Reading a Nanobody Interface with a PqqD Family Chaperone

The target is a PqqD family chaperone of lasso peptide biosynthesis, or possibly one domain of it.

Target sequence: MLKPSPHVVLTKSQDAAVLLDKRSGSYYRLNPLAVAVYEGLAAGTSQEAVVEELQARFPDARERIEGDVARLIASLRSARLLADA

The binder is a nanobody of 122 residues.

Starting design: DVQLVESGGGSVQAGGSLRLSCAASGRTSSIFAMAWFRQAPGKEREFVVAILRDIGDASYADSVKGRFTISVDNAKDTVYLQMNSLKPEDTAVYYCAAIFFDDGDPISHKYWGLGTQVTVSS

Co-folded model of the target and the binder:
């Protein structure tokens, strides 16, 4: 099960949401889809359930959501912003 | 391009205080956040604190939380680090960083200052 890494803080600025890795001091900018995914995983929701919830909320984007979430999660794992539980 | 000039470093006894300043110049409108890092001899540079310029939200390393306070003066493009209750472990060169994003890159980049020495004697 995926969850946020313990040194990562989500912060919302005026124009954007960002993850700060407090070990490296690097920020990762999140779009609204990415915020929803990150917050769902932080609450204990599986990747599959997050995709289903987003597909229900954004039916016009249904066809893109699974791929977009998969790419986002891969990017966040590669940056060590997510980890296996 | 952004240039950073740190000041306020020096020597102090344990329990004392110092205030660091970092003035940014150049293309300062591109700066998303300002940060302090530190590097002790023989160690890797480590994160101390970062502050978002637009809302003033700050995040601290656990080792300094409650002792250090960051603030920003956007009119002067200057960030300050108030360091209280200093310990010998805080001895390091302190570097200011200006944090920005390139177009299309979700990961931030940094401009670095030259550093200012802080020495805390027991």
């Amino acid at each position: 099960m995926l969850k946020p890494s313990p040194h990562v803080v989500l912060t919302k600025s005026q124009d954007a949401a960002v993850l700060l890795d407090k070990r490296s001091g690097s920020y990762y900018r999140l779009n609204p889809l990415a915020v929803a995914v990150y917050e769902g995983l932080a609450a204990g929701t599986s990747q599959e359930a997050v995709v289903e919830e987003l597909q229900a909320r954004f039916p016009d984007a249904r066809e893109r959501i699974e791929g977009d979430v998969a790419r986002l999660i891969a990017s966040l794992r590669s940056a060590r912003l997510l980890a296996d539980a | 391009d952004v240039q950073l000039v740190e000041s306020g470093g020096g020597s102090v006894q344990a329990g004392g205080s110092l205030r660091l300043s970092c003035a940014a110049s150049g293309r300062t409108s591109s700066i998303f956040a300002m940060a302090w890092f530190r590097q002790a001899p023989g160690k890797e540079r480590e994160f101390v604190v970062a502050i978002l310029r637009d809302i003033g939200d700050a995040s601290y390393a656990d080792s300094v939380k409650g002792r250090f306070t960051i603030s920003v003066d956007n009119a002067k493009d200057t960030v300050y680090l108030q360091m209280n209750s200093l310990k010998p472990e805080d001895t390091a060169v302190y570097y200011c960083a200006a944090i920005f994003f390139d177009d299309g890159d979700p990961i931030s980049h940094k401009y670095w200052g030259l550093g200012t020495q802080v020495t805390v004697s027991s």

The starting site lies on the target's strands and loops between Thr11 and Arg29. Numbering is sequential along each chain rather than following an antibody scheme. Every structure and outcome here comes from computation, not measurement. All mutations are in the binder, and each design is compared with the baseline, the best design so far.

1. Problem: Binder Ala50 in CDR2 rests against target Tyr27, and Ile107 in CDR3 against target Tyr28. What follows from Ala50 to Val with Ile107 to Asn? Solution: The pair is predicted to be very damaging, and the baseline stays. The model cannot place the binder reliably. Valine may crowd Tyr27, or polar asparagine may cover Tyr28 poorly.

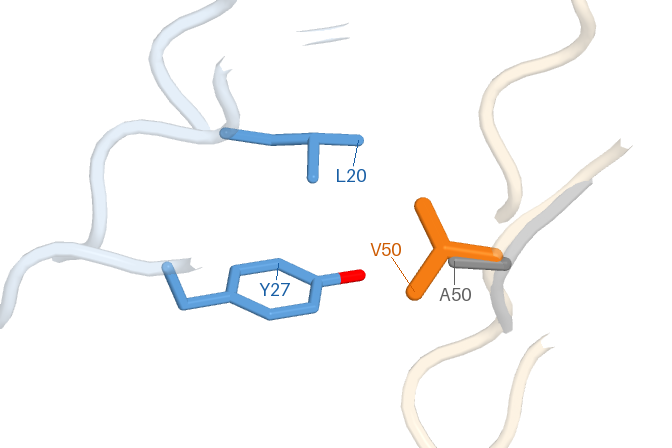
Ala50 to Val, overlaid on the earlier pose near target Leu20 and Tyr27, with the old side chain gray, the new one orange and target residues blue. Dashes in these pictures mark polar contacts in a single prediction; the description keeps to bonds found in a majority of the models.

2. Problem: In CDR3, Pro106 and Ile107 both touch target Tyr28, and Pro106 forms a backbone hydrogen bond with target Arg29. How do Pro106 to Val and Ile107 to Lys fare? Solution: This design is more likely to bind, by the model, and becomes the baseline. Val106 keeps proline's contacts, Lys107 lies along target Ser26 and Tyr28, and the backbones of binder Asp102 and Asp105 gain hydrogen bonds to Arg29. The loop may settle better without rigid proline, though lysine's longer reach could matter equally.

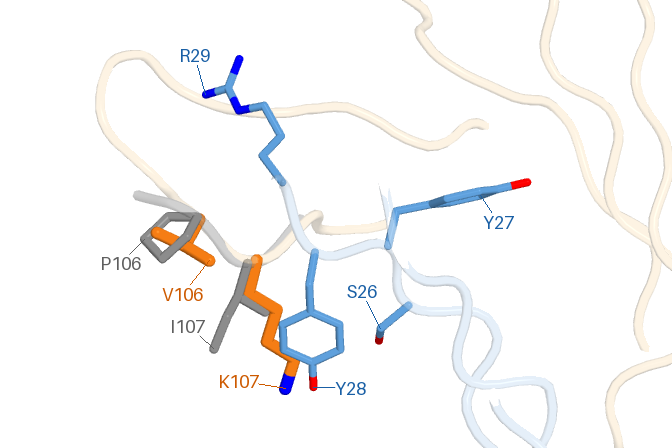
Pro106 to Val and Ile107 to Lys beside target Ser26, Tyr27, Tyr28 and Arg29.

3. Problem: Ala33 in CDR1 contacts target Tyr27, while Asp54 in CDR2 hydrogen-bonds to the backbone of target Gln14. What do Ala33 to Pro and Asp54 to Glu do? Solution: They are predicted to be harmful and are dropped. Pro33 still meets Tyr27, but binder Phe32 no longer does, and Glu54 finds no lasting partner. Proline may distort CDR1, and glutamate may overshoot the Gln14 backbone.

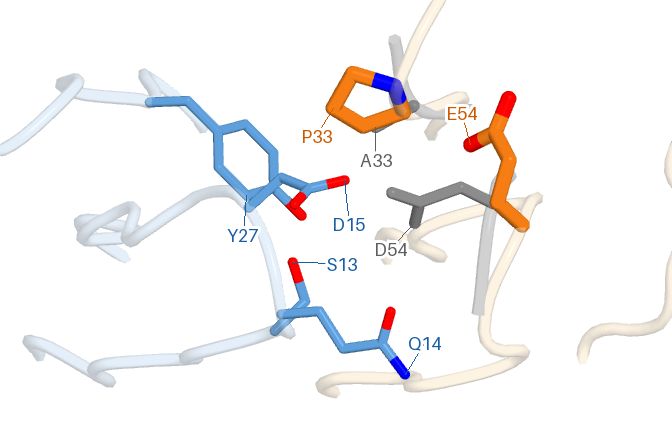
Ala33 to Pro and Asp54 to Glu with target Ser13, Gln14, Asp15 and Tyr27.

4. Problem: Leu52 in CDR2 touches target Thr11, Ser13 and Tyr27, and Phe101 in CDR3 touches target Tyr27, Tyr28 and Arg29. What happens with Leu52 to Thr and Phe101 to Gln? Solution: By the model, the design is far less likely to bind, so the baseline stands. Thr52 hydrogen-bonds to the backbone of target Lys12, and Gln101 only grazes Arg29. The binder shifts, and both positions leave Tyr27, as do binder Phe32 and Ala33. The new bond probably cannot replace the lost hydrophobic cover.

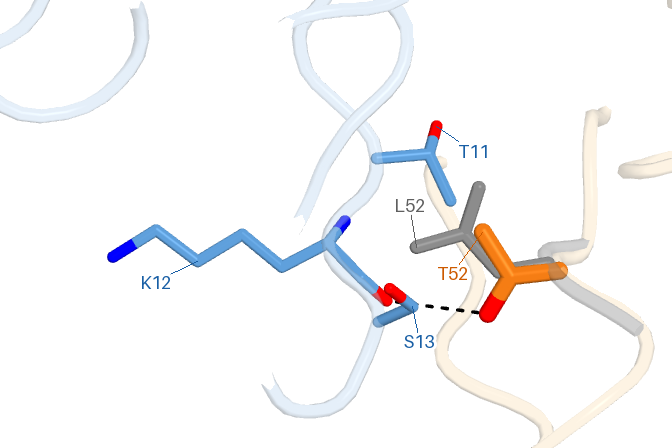
Leu52 to Thr near target Thr11, Lys12 and Ser13, with the old binder overlaid on the new pose.

5. Problem: Ser108 in CDR3 sits against target Tyr27, bonding to its backbone through both main chain and side chain. What is the effect of Ser108 to Phe? Solution: The mutation is predicted to be very harmful and is discarded. Phe108 keeps the main-chain bond and spreads over target Val18, Tyr27, Tyr28 and Arg29, but the hydroxyl's bond is gone. Binder Phe101 loses Tyr27, and Asp102 loses Arg29. The ring seems to displace useful neighbors where a small polar group fits.

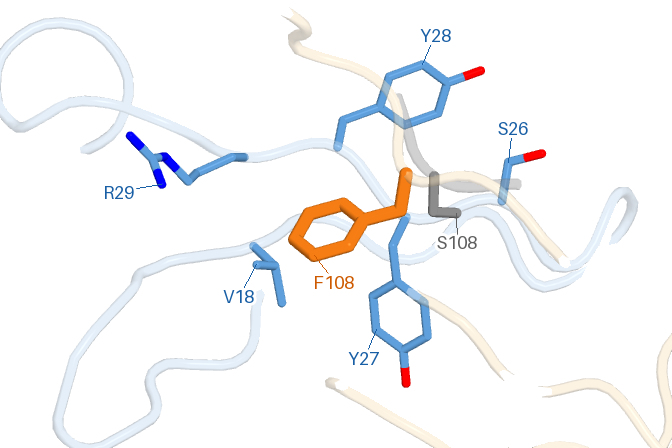
Ser108 to Phe among target Val18, Ser26, Tyr27, Tyr28 and Arg29.

6. Problem: Phe32 in CDR1 lies against target Val18 and Tyr27, and Ile99 in CDR3 also meets Tyr27. How do Phe32 to Trp and Ile99 to Ser compare? Solution: The prediction is that they are damaging, and neither is kept. Trp32 retains only Val18. Ser99 still touches Tyr27, but binder Ala50 does not, and the salt bridge from binder Asp62 to target Lys22 disappears. Enlarging one side chain and shrinking another may unsettle the fit around the tyrosine.

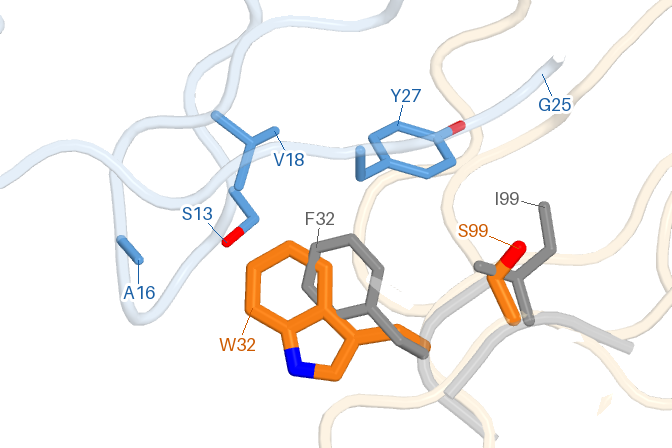
Phe32 to Trp and Ile99 to Ser near target Ser13, Val18 and Tyr27.

7. Problem: Ala33 touches target Tyr27, and Ser108 bonds to its backbone. What comes of Ala33 to Gln with Ser108 to Arg? Solution: Binding is much less likely, by the model, and the baseline remains. No dependable complex emerges. Both replacements are long and may lack room beside Tyr27.

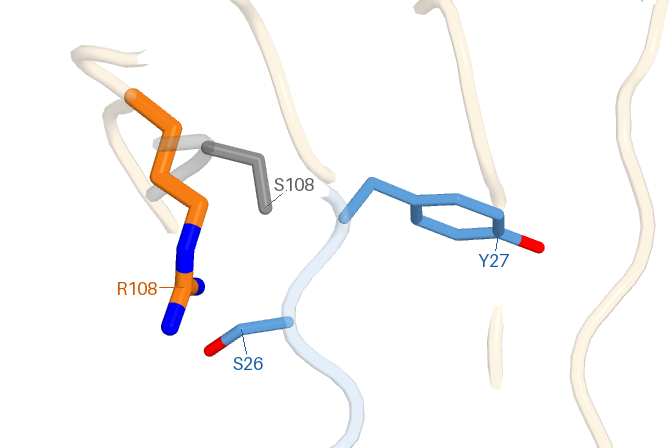
Ser108 to Arg, overlaid on the earlier pose near target Ser26 and Tyr27.

8. Problem: Phe32 covers target Val18 and Tyr27, while Phe101 spans target Tyr27 to Arg29. What about Phe32 to Gln and Phe101 to Met? Solution: The combination is predicted to be severely damaging and is set aside. The binder's position becomes uncertain. Flexible chains plausibly cover this surface less well than flat rings, though either mutation could be responsible.

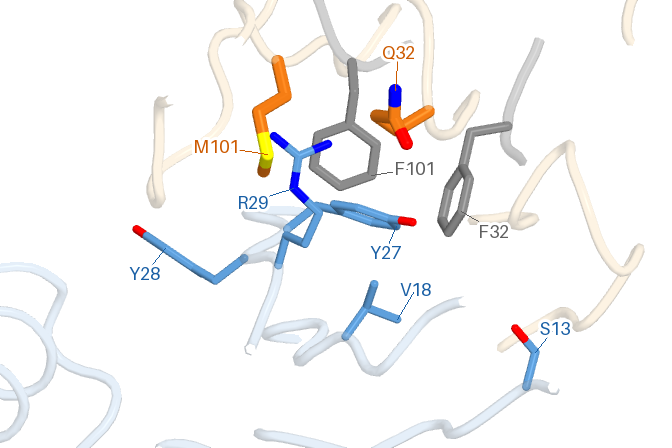
Phe32 to Gln and Phe101 to Met with target Val18, Tyr27, Tyr28 and Arg29.

9. Problem: Val106 touches target Tyr28 and shares a backbone hydrogen bond with target Arg29. What does Val106 to Glu change? Solution: It is predicted to be tolerated, with no gain, so valine stays. The backbone bond survives, but the Tyr28 contact goes and no salt bridge to Arg29 appears. Binder Asp102 also loses Arg29, and Lys107 loses target Ser26. These contacts appear dispensable here.

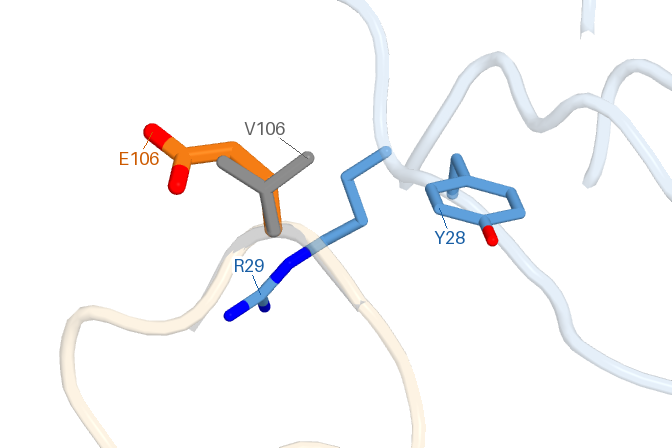
Val106 to Glu beside target Tyr28 and Arg29.

10. Problem: With Val106 again against target Tyr28 and bonded to Arg29, how does Val106 to Ala fare? Solution: Alanine is predicted to be harmless but no better, leaving the baseline unchanged. It keeps the backbone bond and gives up Tyr28, while binder Phe101 gains target Val18. Valine's side chain apparently contributes little.

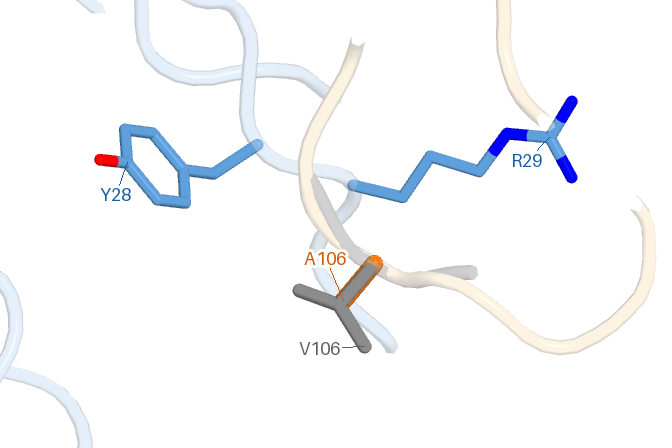
Val106 to Ala beside target Tyr28 and Arg29.

11. Problem: Ile55 in CDR2 touches target Gln14, and Phe101 lies along target Tyr27 to Arg29. What follows from Ile55 to Phe and Phe101 to Tyr? Solution: The design is far less likely to bind, by the model, and is dropped. It has no trustworthy placement. A ring at 55 may crowd the target loop, or the added hydroxyl at 101 may fit poorly.

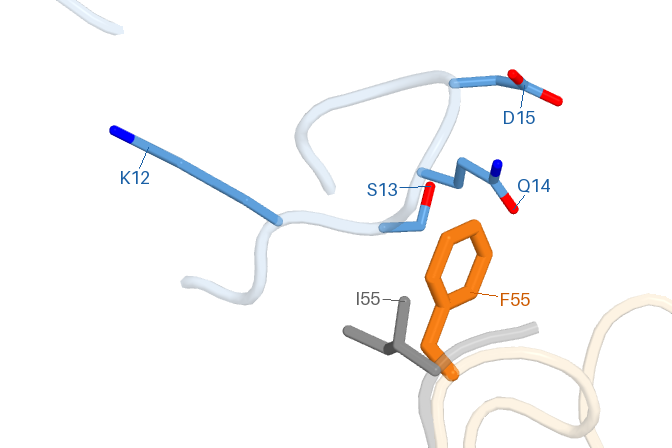
Ile55 to Phe, overlaid on the earlier pose near target Lys12 through Asp15.

12. Problem: Asp57 in CDR2 touches target Thr11, and Lys110 in CDR3 hydrogen-bonds to target Ser26 and the Ser24 backbone. What do Asp57 to Asn and Lys110 to Ile bring? Solution: Together they are predicted to be harmful, so the baseline holds. Asn57 keeps Thr11, but Ile110 merely brushes the target, and binder Asp54 loses its bond to target Gln14. Isoleucine's side chain cannot donate hydrogen bonds, which may explain the decline.

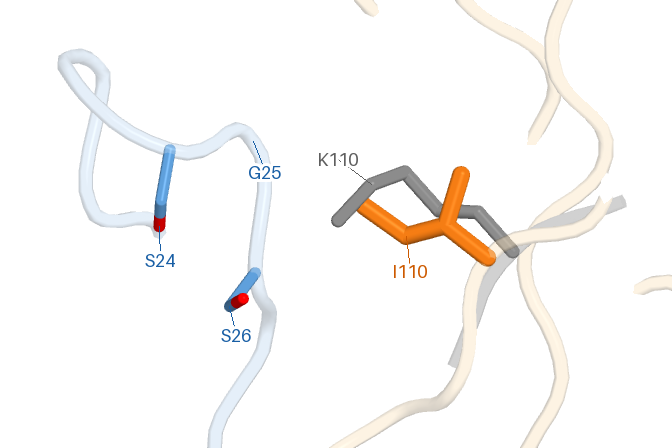
Lys110 to Ile near target Ser24, Gly25 and Ser26.

13. Problem: Ile55 rests against target Gln14. What is the effect of Ile55 to Thr? Solution: This mutation is predicted to be advantageous and enters the baseline. Thr55 contacts target Ser13 instead, and the backbone of binder Asp54 gains a hydrogen bond to Gln14. A smaller, more polar residue probably lets CDR2 sit better against this polar loop.

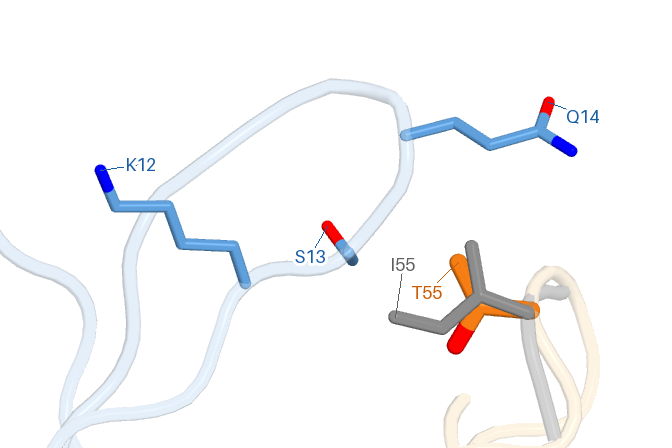
Ile55 to Thr beside target Lys12, Ser13 and Gln14.

14. Problem: Gly104 in CDR3 grazes target Arg29, while Lys110 lies over target Gly25 and bonds to Ser24 and Ser26. How do Gly104 to Glu and Lys110 to Glu fare? Solution: The model predicts them to be very damaging, and they are discarded. Glu104 remains marginal to Arg29, and Glu110 loses lysine's bonds. The binder Asp103 backbone gains a bond to Arg29, apparently too little to compensate. A carboxylate likely cannot stand in for lysine's hydrogen-donating amine.

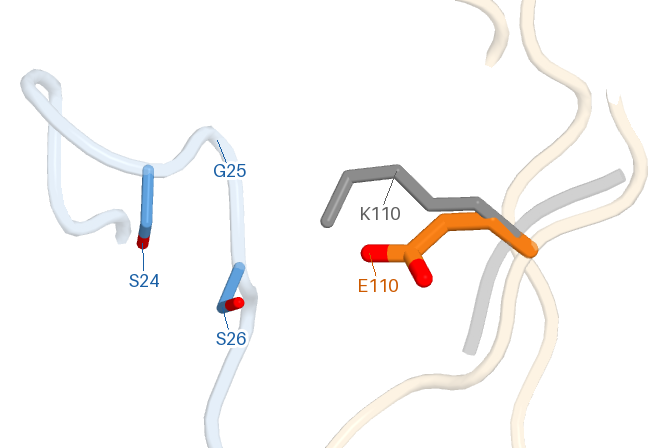
Lys110 to Glu near target Ser24, Gly25 and Ser26.

15. Problem: Asp57 now hydrogen-bonds to target Thr11. What does Asp57 to Trp do? Solution: The swap is predicted to be tolerated without improving anything, so aspartate stays. Trp57 covers target Val9, Thr11 and Leu20, and binder Ser59 gains a bond to target Lys22. The new contacts may simply offset the lost hydrogen bond.

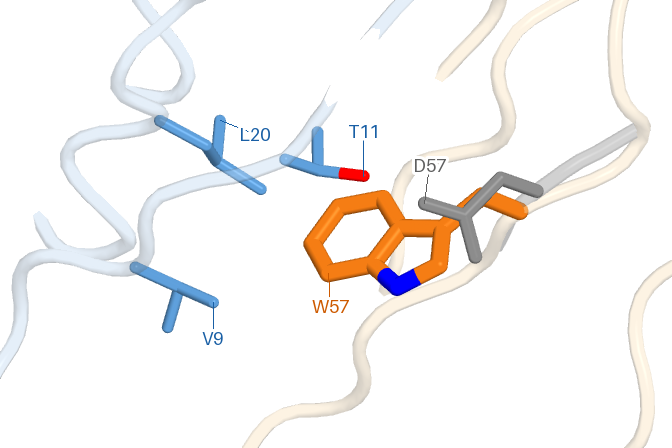
Asp57 to Trp with target Val9, Thr11 and Leu20.

16. Problem: Phe32 contacts target Ser13, Val18 and Tyr27. What comes of Phe32 to Gly? Solution: Glycine is predicted to be very harmful and is not adopted. The model finds no convincing complex. This single mutation points to Phe32 as an anchor, although glycine may also loosen CDR1.

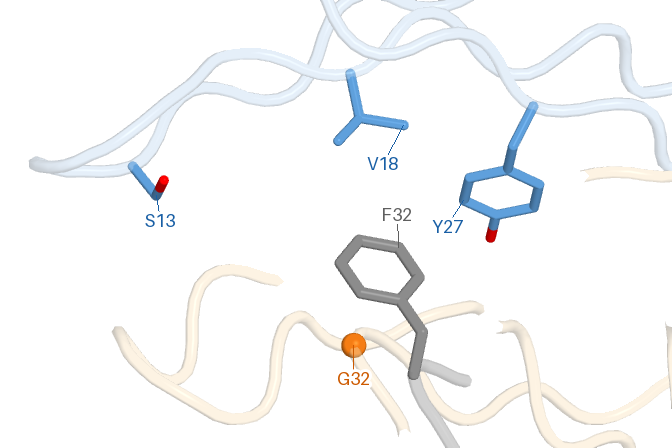
Phe32 to Gly near target Ser13, Val18 and Tyr27.

17. Problem: Gly104 skims target Arg29, and Val106 touches target Tyr28 while bonding to the Arg29 backbone. What happens with Gly104 to Glu and Val106 to Trp? Solution: The pair is predicted to be helpful and forms the new baseline. Glu104 has no stable target partner. Trp106 keeps valine's contacts and extends to target Ser75, Leu76 and Ala79 on a helix, and to nearby Leu81. Covering this largely hydrophobic patch, beyond the reach of smaller residues, plausibly explains the gain, though tryptophan is not tested alone.

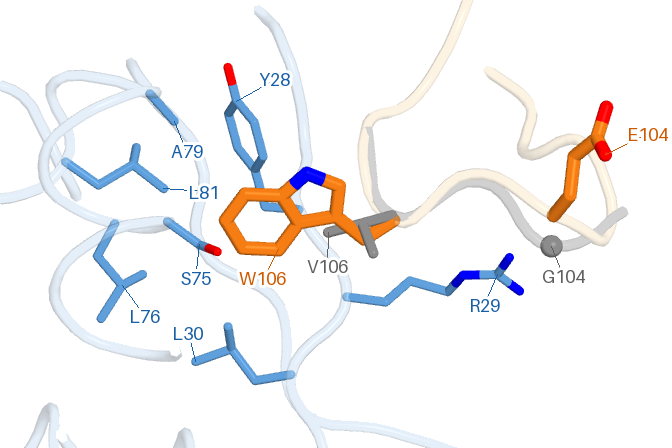
Gly104 to Glu and Val106 to Trp with target Tyr28, Arg29, Ser75, Leu76, Ala79 and Leu81.

18. Problem: Thr55 touches target Ser13, and Lys110 bonds to target Ser24 and Ser26. What follows from Thr55 to Tyr and Lys110 to Thr? Solution: By the model, this design is much less likely to bind, and the baseline stays. Tyr55 reaches target Ser13 and Ala16, but binder Phe32, Leu52 and Asp54 lose their close fit to Ser13. Thr110 makes no lasting contact. The ring may push its neighbors aside, while threonine seems too short to replace lysine.

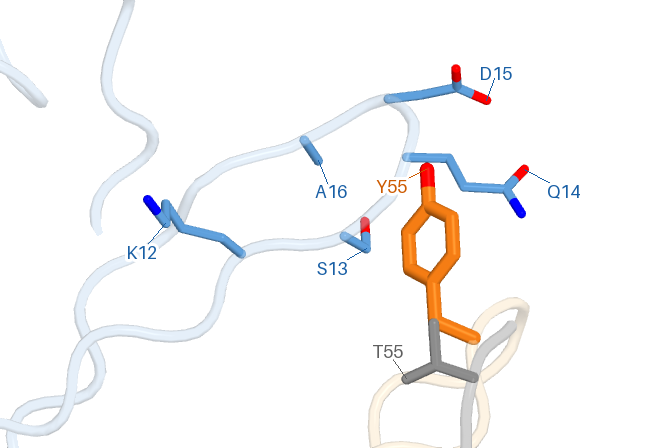
Thr55 to Tyr beside target Lys12 through Ala16.

The best overall is design 17, which carries Ile55 to Thr, Gly104 to Glu, Pro106 to Trp and Ile107 to Lys relative to the start. By the model, it is far more likely to bind than the starting design, and its interface is predicted with confidence.

Final design: DVQLVESGGGSVQAGGSLRLSCAASGRTSSIFAMAWFRQAPGKEREFVVAILRDTGDASYADSVKGRFTISVDNAKDTVYLQMNSLKPEDTAVYYCAAIFFDDEDWKSHKYWGLGTQVTVSS

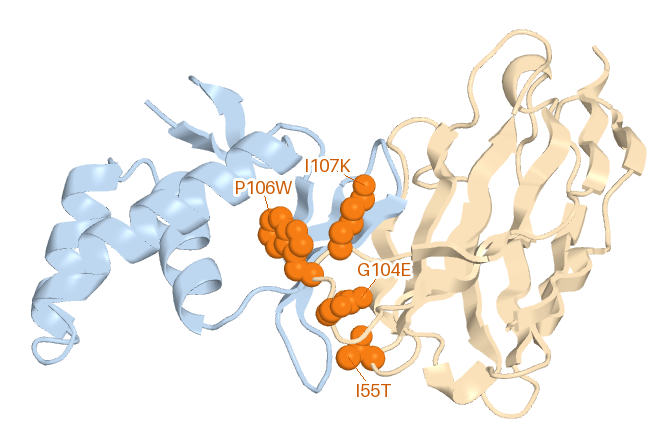
The final complex, with the target pale blue, the binder pale orange and side chains differing from the start as orange spheres.

The predictions favor a close, hydrophobic fit around target Tyr27, supplied by binder Phe32, Leu52, Ile99 and Phe101, with small alanines at 33 and 50. Of these, only Phe32 is tested alone. In CDR3 they favor backbone bonds to target Tyr27 and Arg29, a small hydroxyl side chain at 108, and tryptophan at 106 reaching the helix, alongside Lys107 over Tyr28.

At the edges, the predictions favor polar residues: Asp54 and Thr55 against target Ser13 and Gln14, and Lys110 donating hydrogen bonds to target Ser24 and Ser26. In the framework, Phe37 and Phe47 rest on target Gly25 and Asp62 pairs with target Lys22, though none is mutated. Position 57 accepts either aspartate or tryptophan. The model disfavors bulk at 108 and removal of the ring at 32 and, on the evidence of paired mutations, aromatics at 55 and replacement of Phe101 or Lys110.